An arginine on one helix of the target, a MarR family transcriptional regulator from Leptospira, reaches into a cluster of light-chain residues on the starting antibody Fv. The heavy chain covers neighboring loops and strands.

Target sequence: MKRKAKKGDALLELLKVFLENPGLSFSRRVLQKRIRKTVRTTNYNLNRLVKSGIIRREGSILYTLSERYYLKFVHNGGKRI

Starting design: VH: EVQLQESGPSLVKPSQTLSLTCSVTGDSSSSGLWSWIRKFPGNKLEYMGYIGYLGGTYYHPSLKSRISITRDTSKNQHYLQLSSVTTEDTATYYCANPDFDYWGEGTLVTVSA VL: DIVLTQSPATLSVTPGDSVSLSCRASQSVENKLHWYQQKSHESPRLLIKYASTLESGIPSRFSGSGSGTDFTLSINSVETEDFGMYFCQQLDDNLFTFGGGTKLEIK

Structure prediction before any mutation:
């Protein structure tokens, strides 16, 4: 499959990874491999999700859902995304 | 200024479970991703895994069936359990903070009959 | 897994020599590579973070360079307290792997 990276696709693909794995932490490298985009595109969209408060950094290297969004999935049976 | 200290038994028999505690003091520990690392005889380091502040864990694939990392955030402690140990699990065990700039002093665990 | 290969495995030198230690990654880790010193019966001591940033309190005779897959730790004029093990660690992946180490020993 020779799909070119698009900004909108990358943001949604990243969001999907975090929502399907609430409470897990991911490096940029793991996320990049899962969404099949460039390092630049992956970093750009991770920074957008951090600034929007949907995800947060864990130390200087890992990313995870923000506590607010994590708690919503725990209340709604968040293990089933 | 974070301080970490490992504690637990220094001698474990084969087939038993190795259980260690990492106690954290100082600031910034509340947002912690906490790592366990071990150093084998022969000076080889192995990253074992971590627990994040939301409680999600990540484990070295070779340890996945035997390792459990848990925490008690009210005590600023996290715990390592490694089941079904063999003499090959003899190592010095360390905990470390998220950016690896603070390490515990390490605790030697010997697995011997 | 990202494999870090350190070379040489052992480096025998006389105090006052300048040395370079190599760490090669199997995949690019950008600048996300740390260097550690570990002496007998001590915990690892962070020397260099992110390939080239000297950690606070570390003597200026230590320096780091490189990016991507090829990294170097340099020690200008080795002192007797510098003998011991040196490790690199990558921080670009969830499995924060270490290199096999270089032993710096007196000749």
């Amino acid at each position: 499959m020779k799909r070119k990276a698009k900004k909108g696709d990358a943001l949604l693909e990243l969001l999907k990874v975090f929502l399907e794995n609430p409470g897990l932490s991911f490096s940029r490298r793991v996320l990049q491999k899962r969404i099949r985009k460039t390092v630049r595109t992956t970093n750009y969209n991770l920074n957008r999700l951090v600034k929007s408060g949907i995800i947060r950094r864990e130390g200087s290297i890992l990313y995870t859902l923000s506590e607010r969004y994590y708690l919503k999935f725990v209340h709604n049976g968040g293990k089933r995304i | 200024e974070v301080q970490l200290q490992e504690s637990g038994p220094s001698l474990v028999k084969p087939s038993q479970t190795l259980s260690l505690t990492c106690s954290v003091t100082g600031d910034s520990s509340s947002s912690g991703l906490w790592s366990w690392i071990r150093k084998f005889p022969g000076n080889k380091l192995e990253y074992m895994g971590y627990i994040g502040y939301l409680g999600g864990t990540y484990y070295h694939p070779s340890l996945k069936s035997r390792i459990s990392i848990t925490r008690d955030t009210s005590k600023n402690q996290h715990y390592l359990q490694l089941s079904s140990v063999t003499t090959e699990d003899t190592a010095t065990y360390y905990c470390a903070n998220p950016d690896f700039d603070y390490w515990g002093e390490g605790t030697l665990v010997t697995v011997s009959a | 897994d990202i494999v870090l290969t350190q070379s040489p495995a052992t480096l025998s030198v006389t105090p006052g020599d300048s040395v370079s230690l190599s760490c090669r990654a199997s995949q690019s880790v950008e600048n996300k590579l740390h260097w550690y010193q570990q002496k007998s019966h001590e915990s690892p001591r962070l020397l260099i973070k992110y390939a080239s940033t000297l950690e606070s309190g570390i003597p200026s005779r230590f320096s780091g360079s490189g990016s991507g897959t090829d990294f170097t730790l340099s020690i200008n004029s080795v002192e007797t307290e510098d003998f011991g093990m040196y490790f690199c660690q990558q921080l670009d992946d969830n499995l924060f792997t270490f290199g096999g180490g270089t032993k710096l020993e007196i000749k």

Binder residues are marked HC (heavy chain) or LC (light chain), and unmarked residues belong to the target. Numbering runs sequentially along each chain. All structures and outcomes here are computed predictions; nothing was measured.

## LC position 91

LC Leu91 rests against Ile61. What is the net effect of changing LC leucine 91 to arginine?

A net loss in predicted binding. Arginine still touches Ile61, but its charge probably suits that hydrophobic neighbor poorly.

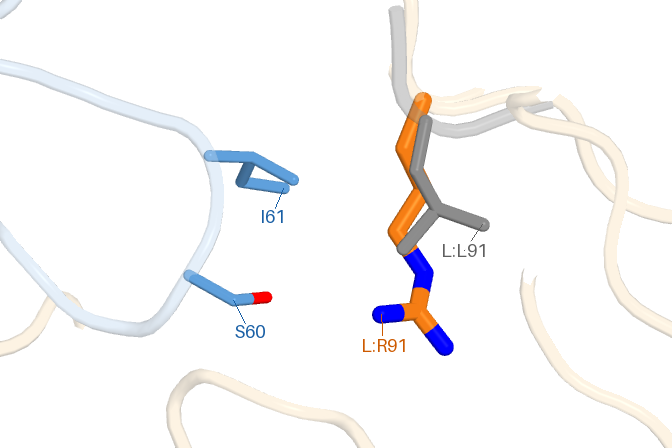
LC leucine 91 (gray) to arginine (orange), with target Ser60 and Ile61 (blue). Dashes in these pictures mark polar contacts in a single prediction; the text goes by what most predictions agree on, which may be fewer bonds.

## HC positions 54 and 99

HC Leu54 contacts Gly23, Thr64, Glu67 and Tyr70, while HC Asp99 hydrogen-bonds to Ser60. Can a variant combining HC leucine 54 to methionine with HC aspartate 99 to serine out-bind the running best?

No, it is predicted to fall far short. No reliable binding arrangement emerges, and neither replacement can be blamed alone.

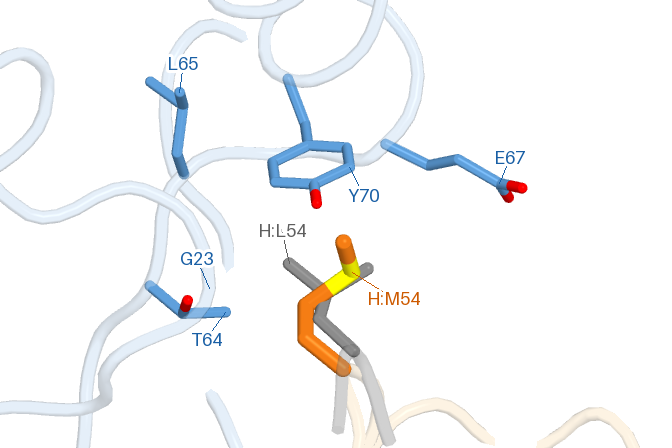
HC leucine 54 to methionine, near Gly23, Thr64, Glu67 and Tyr70.

## HC position 52

HC Gly52 only grazes Glu58. Does HC glycine 52 to lysine leave binding better or worse?

Far worse, in the prediction. The variant has no convincing placement, perhaps because a long side chain cannot fit here.

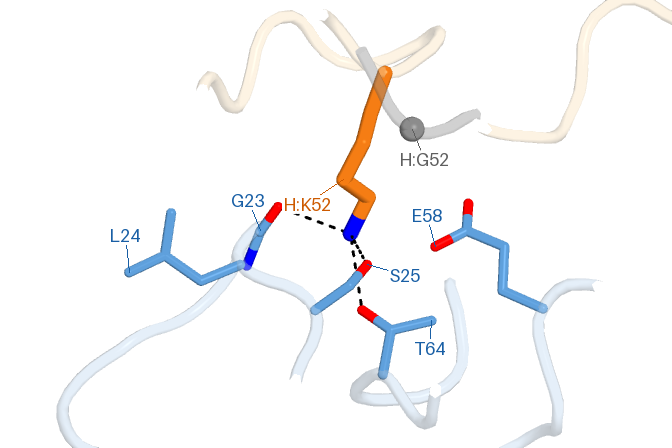
HC glycine 52 to lysine, near Gly23, Ser25 and Glu58.

## HC position 54

HC Leu54 lies on the patch around Gly23 and Tyr70. Is HC leucine 54 to serine worth making?

Probably not; binding is predicted to fall sharply. Serine keeps both neighbors and hydrogen-bonds to Tyr70 through its backbone, but loses Thr64 and Glu67. It likely offers too little nonpolar surface.

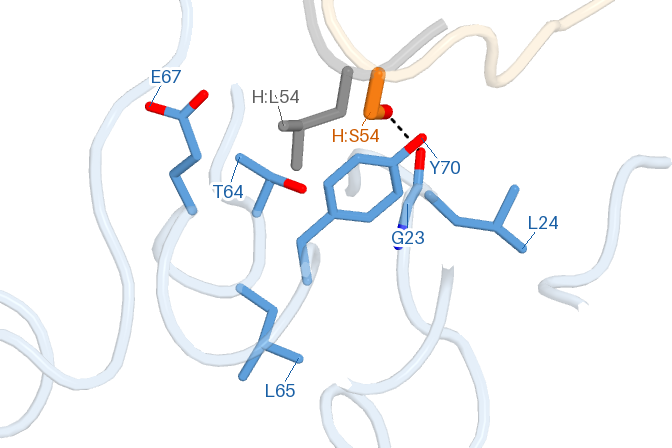
HC leucine 54 to serine, near Gly23, Thr64, Glu67 and Tyr70.

## HC position 52

Lacking a side chain, HC Gly52 hardly reaches Glu58. Would HC glycine 52 to asparagine give the target a stronger partner?

Yes, a stronger one is predicted, and it becomes the running best. Asparagine hydrogen-bonds to Ser25 and the Gly23 backbone and leans on Glu58. This short amide's fit apparently outweighs losses elsewhere, including the backbone bond between HC Gly56 and Gly23.

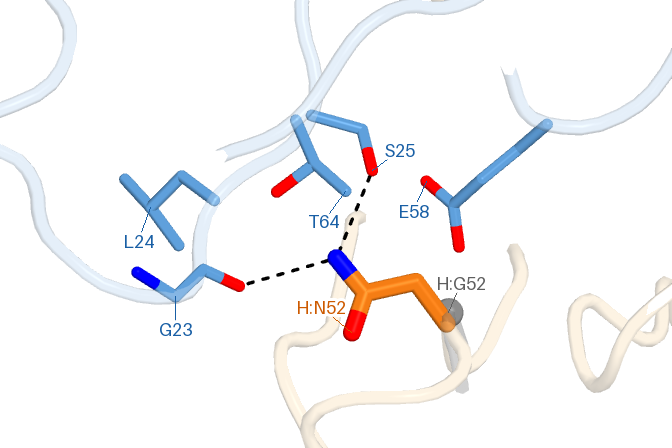
HC glycine 52 to asparagine, near Gly23, Ser25 and Glu58.

## HC position 58

HC Tyr58 makes no lasting contact with the target. What does HC tyrosine 58 to leucine do to affinity?

It leaves predicted affinity about unchanged, probably because leucine also stays clear of the target. Tyrosine is kept.

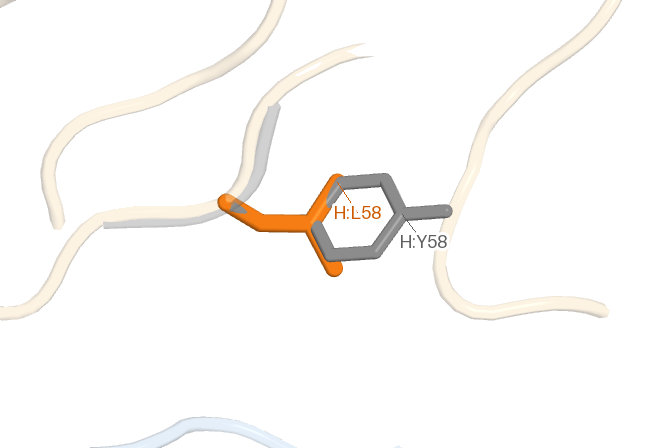
HC tyrosine 58 to leucine, with no target residue close enough to draw.

## HC position 54

HC Leu54 now touches Gly23, Glu67 and Tyr70. What is the net effect of HC leucine 54 to threonine?

Essentially none is predicted, so leucine stays. Threonine touches Gly23 and Tyr70 and hydrogen-bonds to the Gly23 backbone. That bond and its methyl group may compensate for its smaller size.

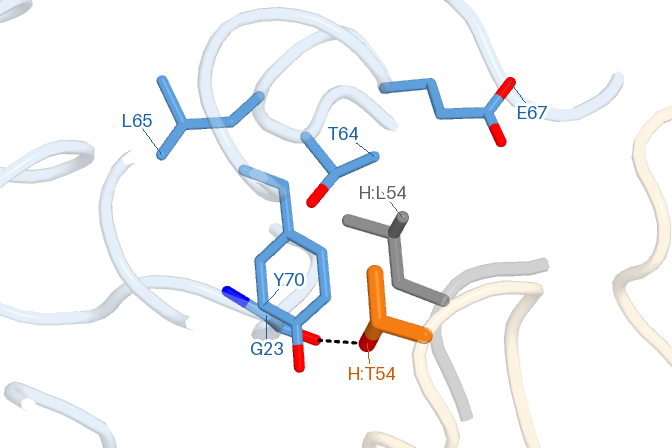
HC leucine 54 to threonine, near Gly23, Glu67 and Tyr70.

## HC positions 54 and 57

HC Leu54 covers that same patch, while HC Thr57 brushes Leu24. Can HC leucine 54 to proline plus HC threonine 57 to methionine out-bind the running best?

No, modelled binding falls far short. Proline keeps Gly23 and Tyr70, and methionine still only brushes Leu24. Proline may strain the loop, though its effect is not isolated.

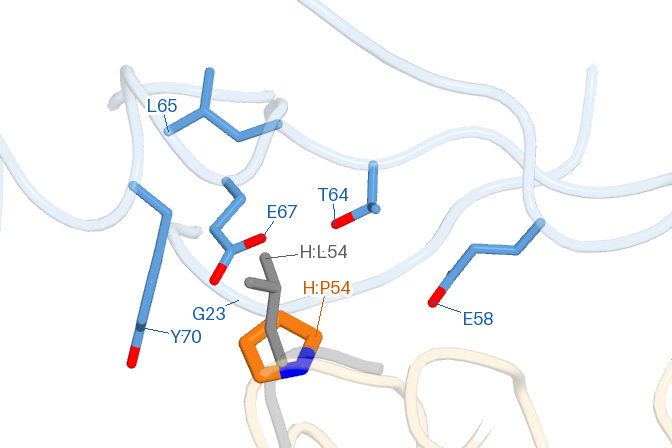
HC leucine 54 to proline, near Gly23, Glu67 and Tyr70.

## HC positions 53 and 54

Beside HC Leu54 and its patch, HC Tyr53 lies against Arg56, Glu58, Thr64 and Glu67, with hydrogen bonds to Glu58, Leu65 and Glu67. Is binding better or worse with HC tyrosine 53 to tryptophan and HC leucine 54 to proline?

Worse, as computed. Tryptophan meets Arg56, Ser66, Glu67 and Tyr70 without those hydrogen bonds, and proline gives up Glu67. Either replacement could contribute.

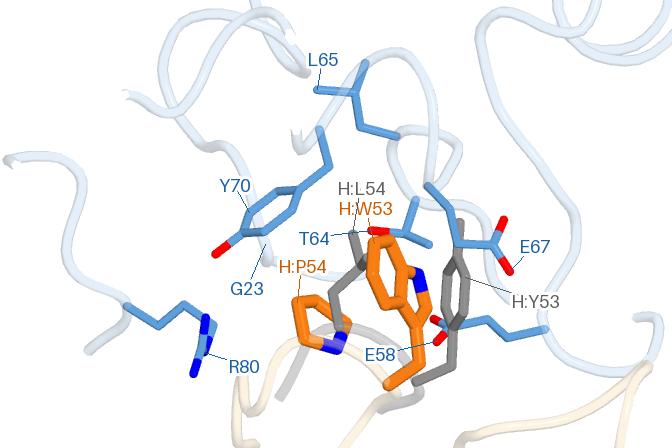
HC tyrosine 53 to tryptophan and HC leucine 54 to proline, near Gly23, Glu58, Glu67 and Tyr70.

## HC position 52

HC Asn52 links Gly23 and Ser25 beside Glu58. Is HC asparagine 52 to glutamate worth trying?

Probably not; a large drop in binding is predicted, with no dependable pose. Extra length and repulsion from Glu58 are plausible causes.

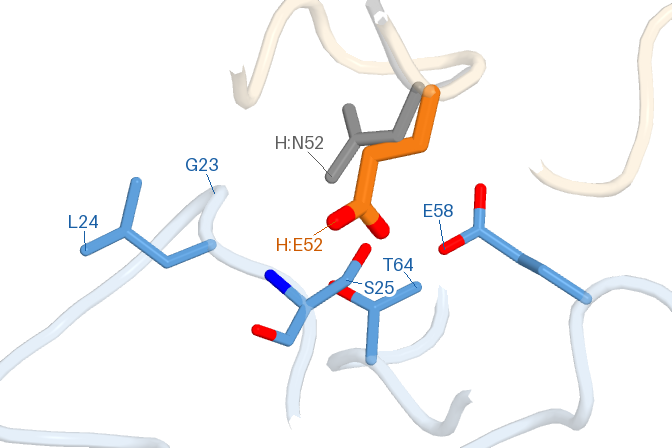
HC asparagine 52 to glutamate, overlaid on the earlier design's pose, near Gly23, Ser25 and Glu58.

## HC position 54 and LC position 28

HC Leu54 meets Gly23, Glu67 and Tyr70, and the LC Ser28 backbone bonds to Arg29. Would HC leucine 54 to phenylalanine with LC serine 28 to aspartate make a stronger partner?

No, a roughly equivalent one is predicted, and neither is kept. Phenylalanine adds Thr64 and Leu65, but HC Tyr53 loses its contacts with both, possibly cancelling the gain. Aspartate simply preserves the backbone bond.

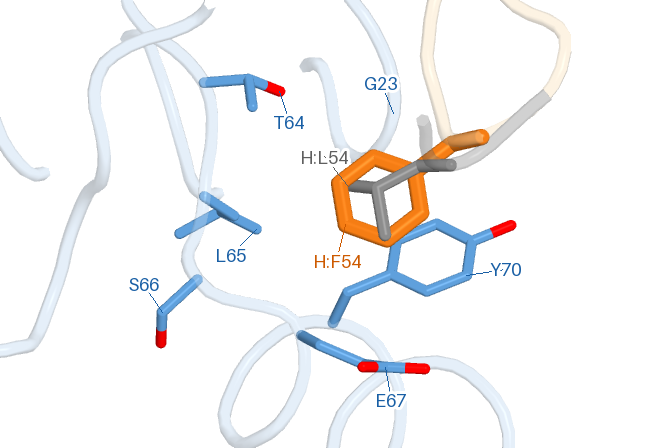
HC leucine 54 to phenylalanine, near Gly23, Thr64, Leu65 and Tyr70.

## HC position 52

HC Asn52 bonds to both Gly23 and Ser25. What does HC asparagine 52 to glutamine do to affinity?

It lowers predicted affinity greatly. Glutamine holds Gly23 but loses Ser25 and Glu58, while HC Asp99 loses its bonds to Ser60. One extra methylene seems enough to misplace the amide.

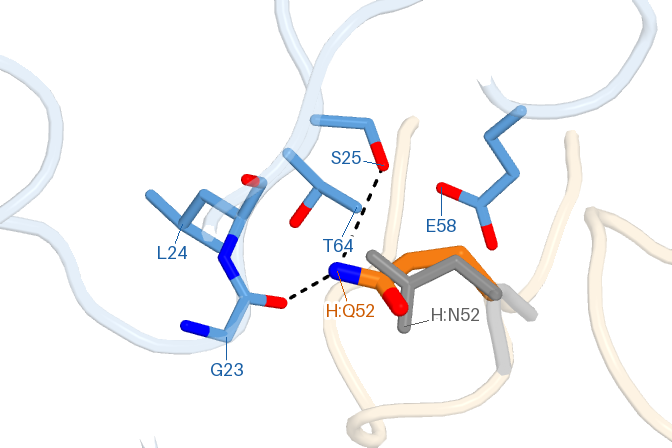
HC asparagine 52 to glutamine, near Gly23, Ser25 and Glu58.

## HC position 54

HC Leu54 presents a nonpolar surface to Gly23, Glu67 and Tyr70. What is the net effect of HC leucine 54 to aspartate?

A large net loss in predicted binding. The complex has no trustworthy arrangement; burying a carboxylate beside Glu67 is probably costly.

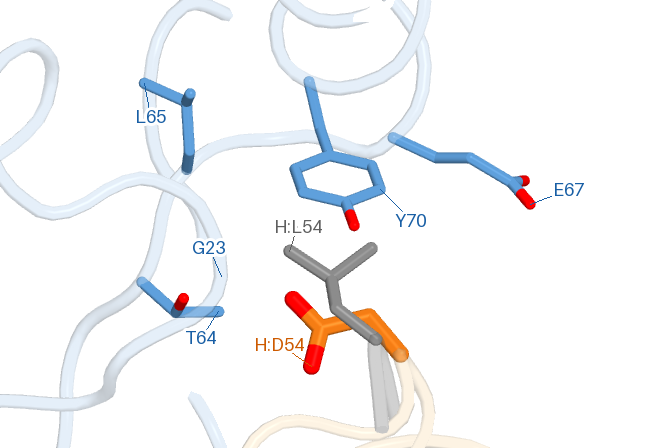
HC leucine 54 to aspartate, overlaid on the earlier design's pose, near Gly23, Glu67 and Tyr70.

## HC position 54

HC Leu54 spans Gly23, Glu67 and Tyr70. Can the HC leucine 54 to glycine variant out-bind the running best?

No, it is expected to fall far short. Glycine merely skims Tyr70, and neighboring HC Tyr53 loses some packing. Removing the side chain likely empties the patch and loosens the loop.

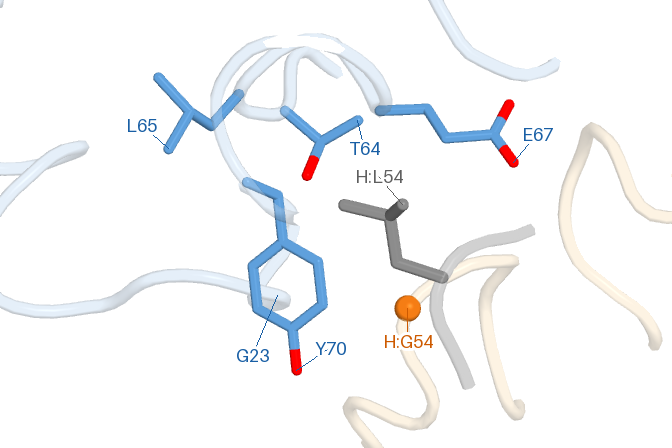
HC leucine 54 to glycine, near Gly23, Glu67 and Tyr70.

## HC positions 33 and 99

HC Leu33 touches Glu58, while HC Asp99 touches Gly59 and bonds to Ser60. Do HC leucine 33 to tryptophan and HC aspartate 99 to glutamate leave binding better or worse?

Better, by prediction, and both enter the running best. Tryptophan spreads across Glu58, Ile61 and Leu62, whereas glutamate makes no persistent contact. LC Tyr50 shifts its hydrogen bond from Ser60 to the Gly59 backbone. Broader hydrophobic packing could explain the gain, but neither replacement is tested alone.

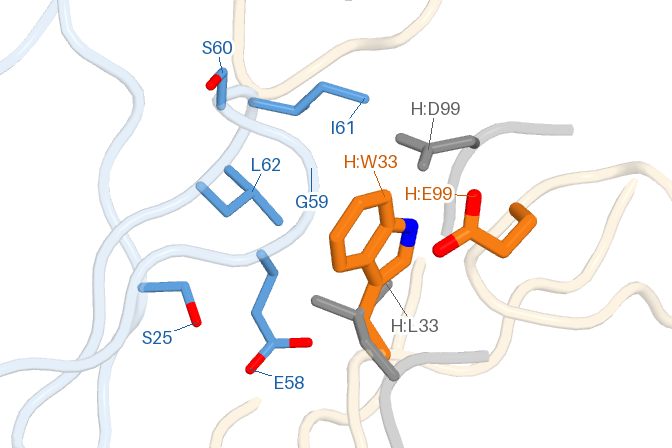
HC leucine 33 to tryptophan and HC aspartate 99 to glutamate, near Glu58, Ser60, Ile61 and Leu62.

## LC position 29

LC Val29 scarcely reaches the target's Arg29. Is LC valine 29 to isoleucine worthwhile?

Not for binding; no real change is expected. Isoleucine remains just as peripheral, and valine stays.

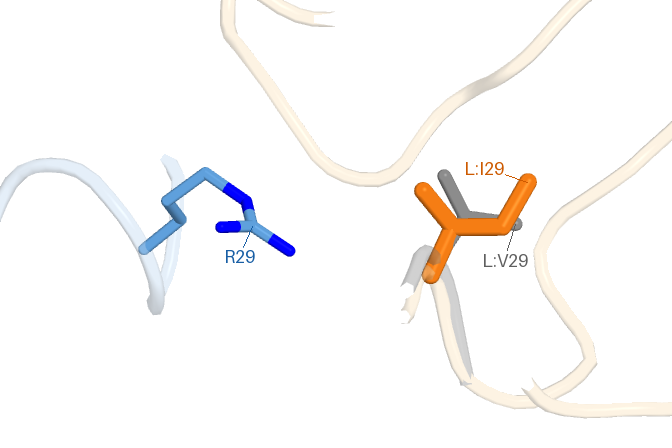
LC valine 29 to isoleucine, near target Arg29.

## What the predictions favor

The best design overall carries HC leucine 33 to tryptophan, HC glycine 52 to asparagine and HC aspartate 99 to glutamate. It is predicted to bind far better than the start, with a confidently modelled interface.

Final design: VH: EVQLQESGPSLVKPSQTLSLTCSVTGDSSSSGWWSWIRKFPGNKLEYMGYINYLGGTYYHPSLKSRISITRDTSKNQHYLQLSSVTTEDTATYYCANPEFDYWGEGTLVTVSA VL: DIVLTQSPATLSVTPGDSVSLSCRASQSVENKLHWYQQKSHESPRLLIKYASTLESGIPSRFSGSGSGTDFTLSINSVETEDFGMYFCQQLDDNLFTFGGGTKLEIK

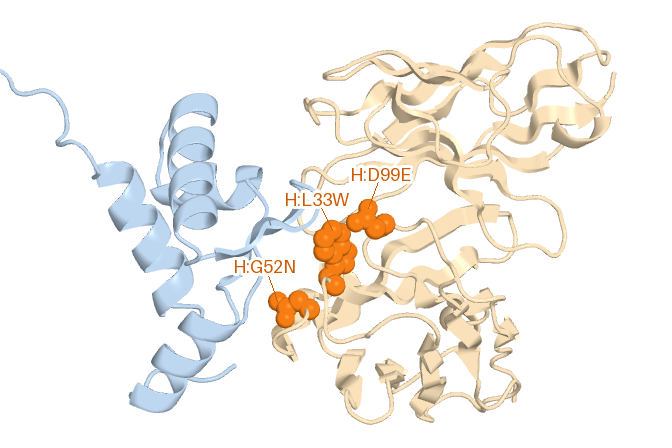
The final complex, with the target pale blue, the binder pale orange and side chains that differ from the start as orange spheres.

The predictions favor a short, neutral amide at HC 52, bonding to Gly23 and Ser25. At HC 54 they favor some nonpolar bulk against Gly23 and Tyr70: leucine serves, threonine ties, and so does phenylalanine within a pair. HC Tyr53 covers Arg56, Thr64 and Glu67, while HC Trp33, favored together with HC Glu99, reaches Ile61 and Leu62.

LC Leu91 and LC Phe96 add hydrophobic cover around Ile61. Acidic LC Glu30 pairs with Arg28, and LC Asp92 with both Arg28 and Arg29, though no variant tests these salt bridges.

The predictions argue against long side chains at HC 52, arginine at LC 91, and glycine, serine or aspartate at HC 54. Proline there is also suspect, although it appears only in paired replacements.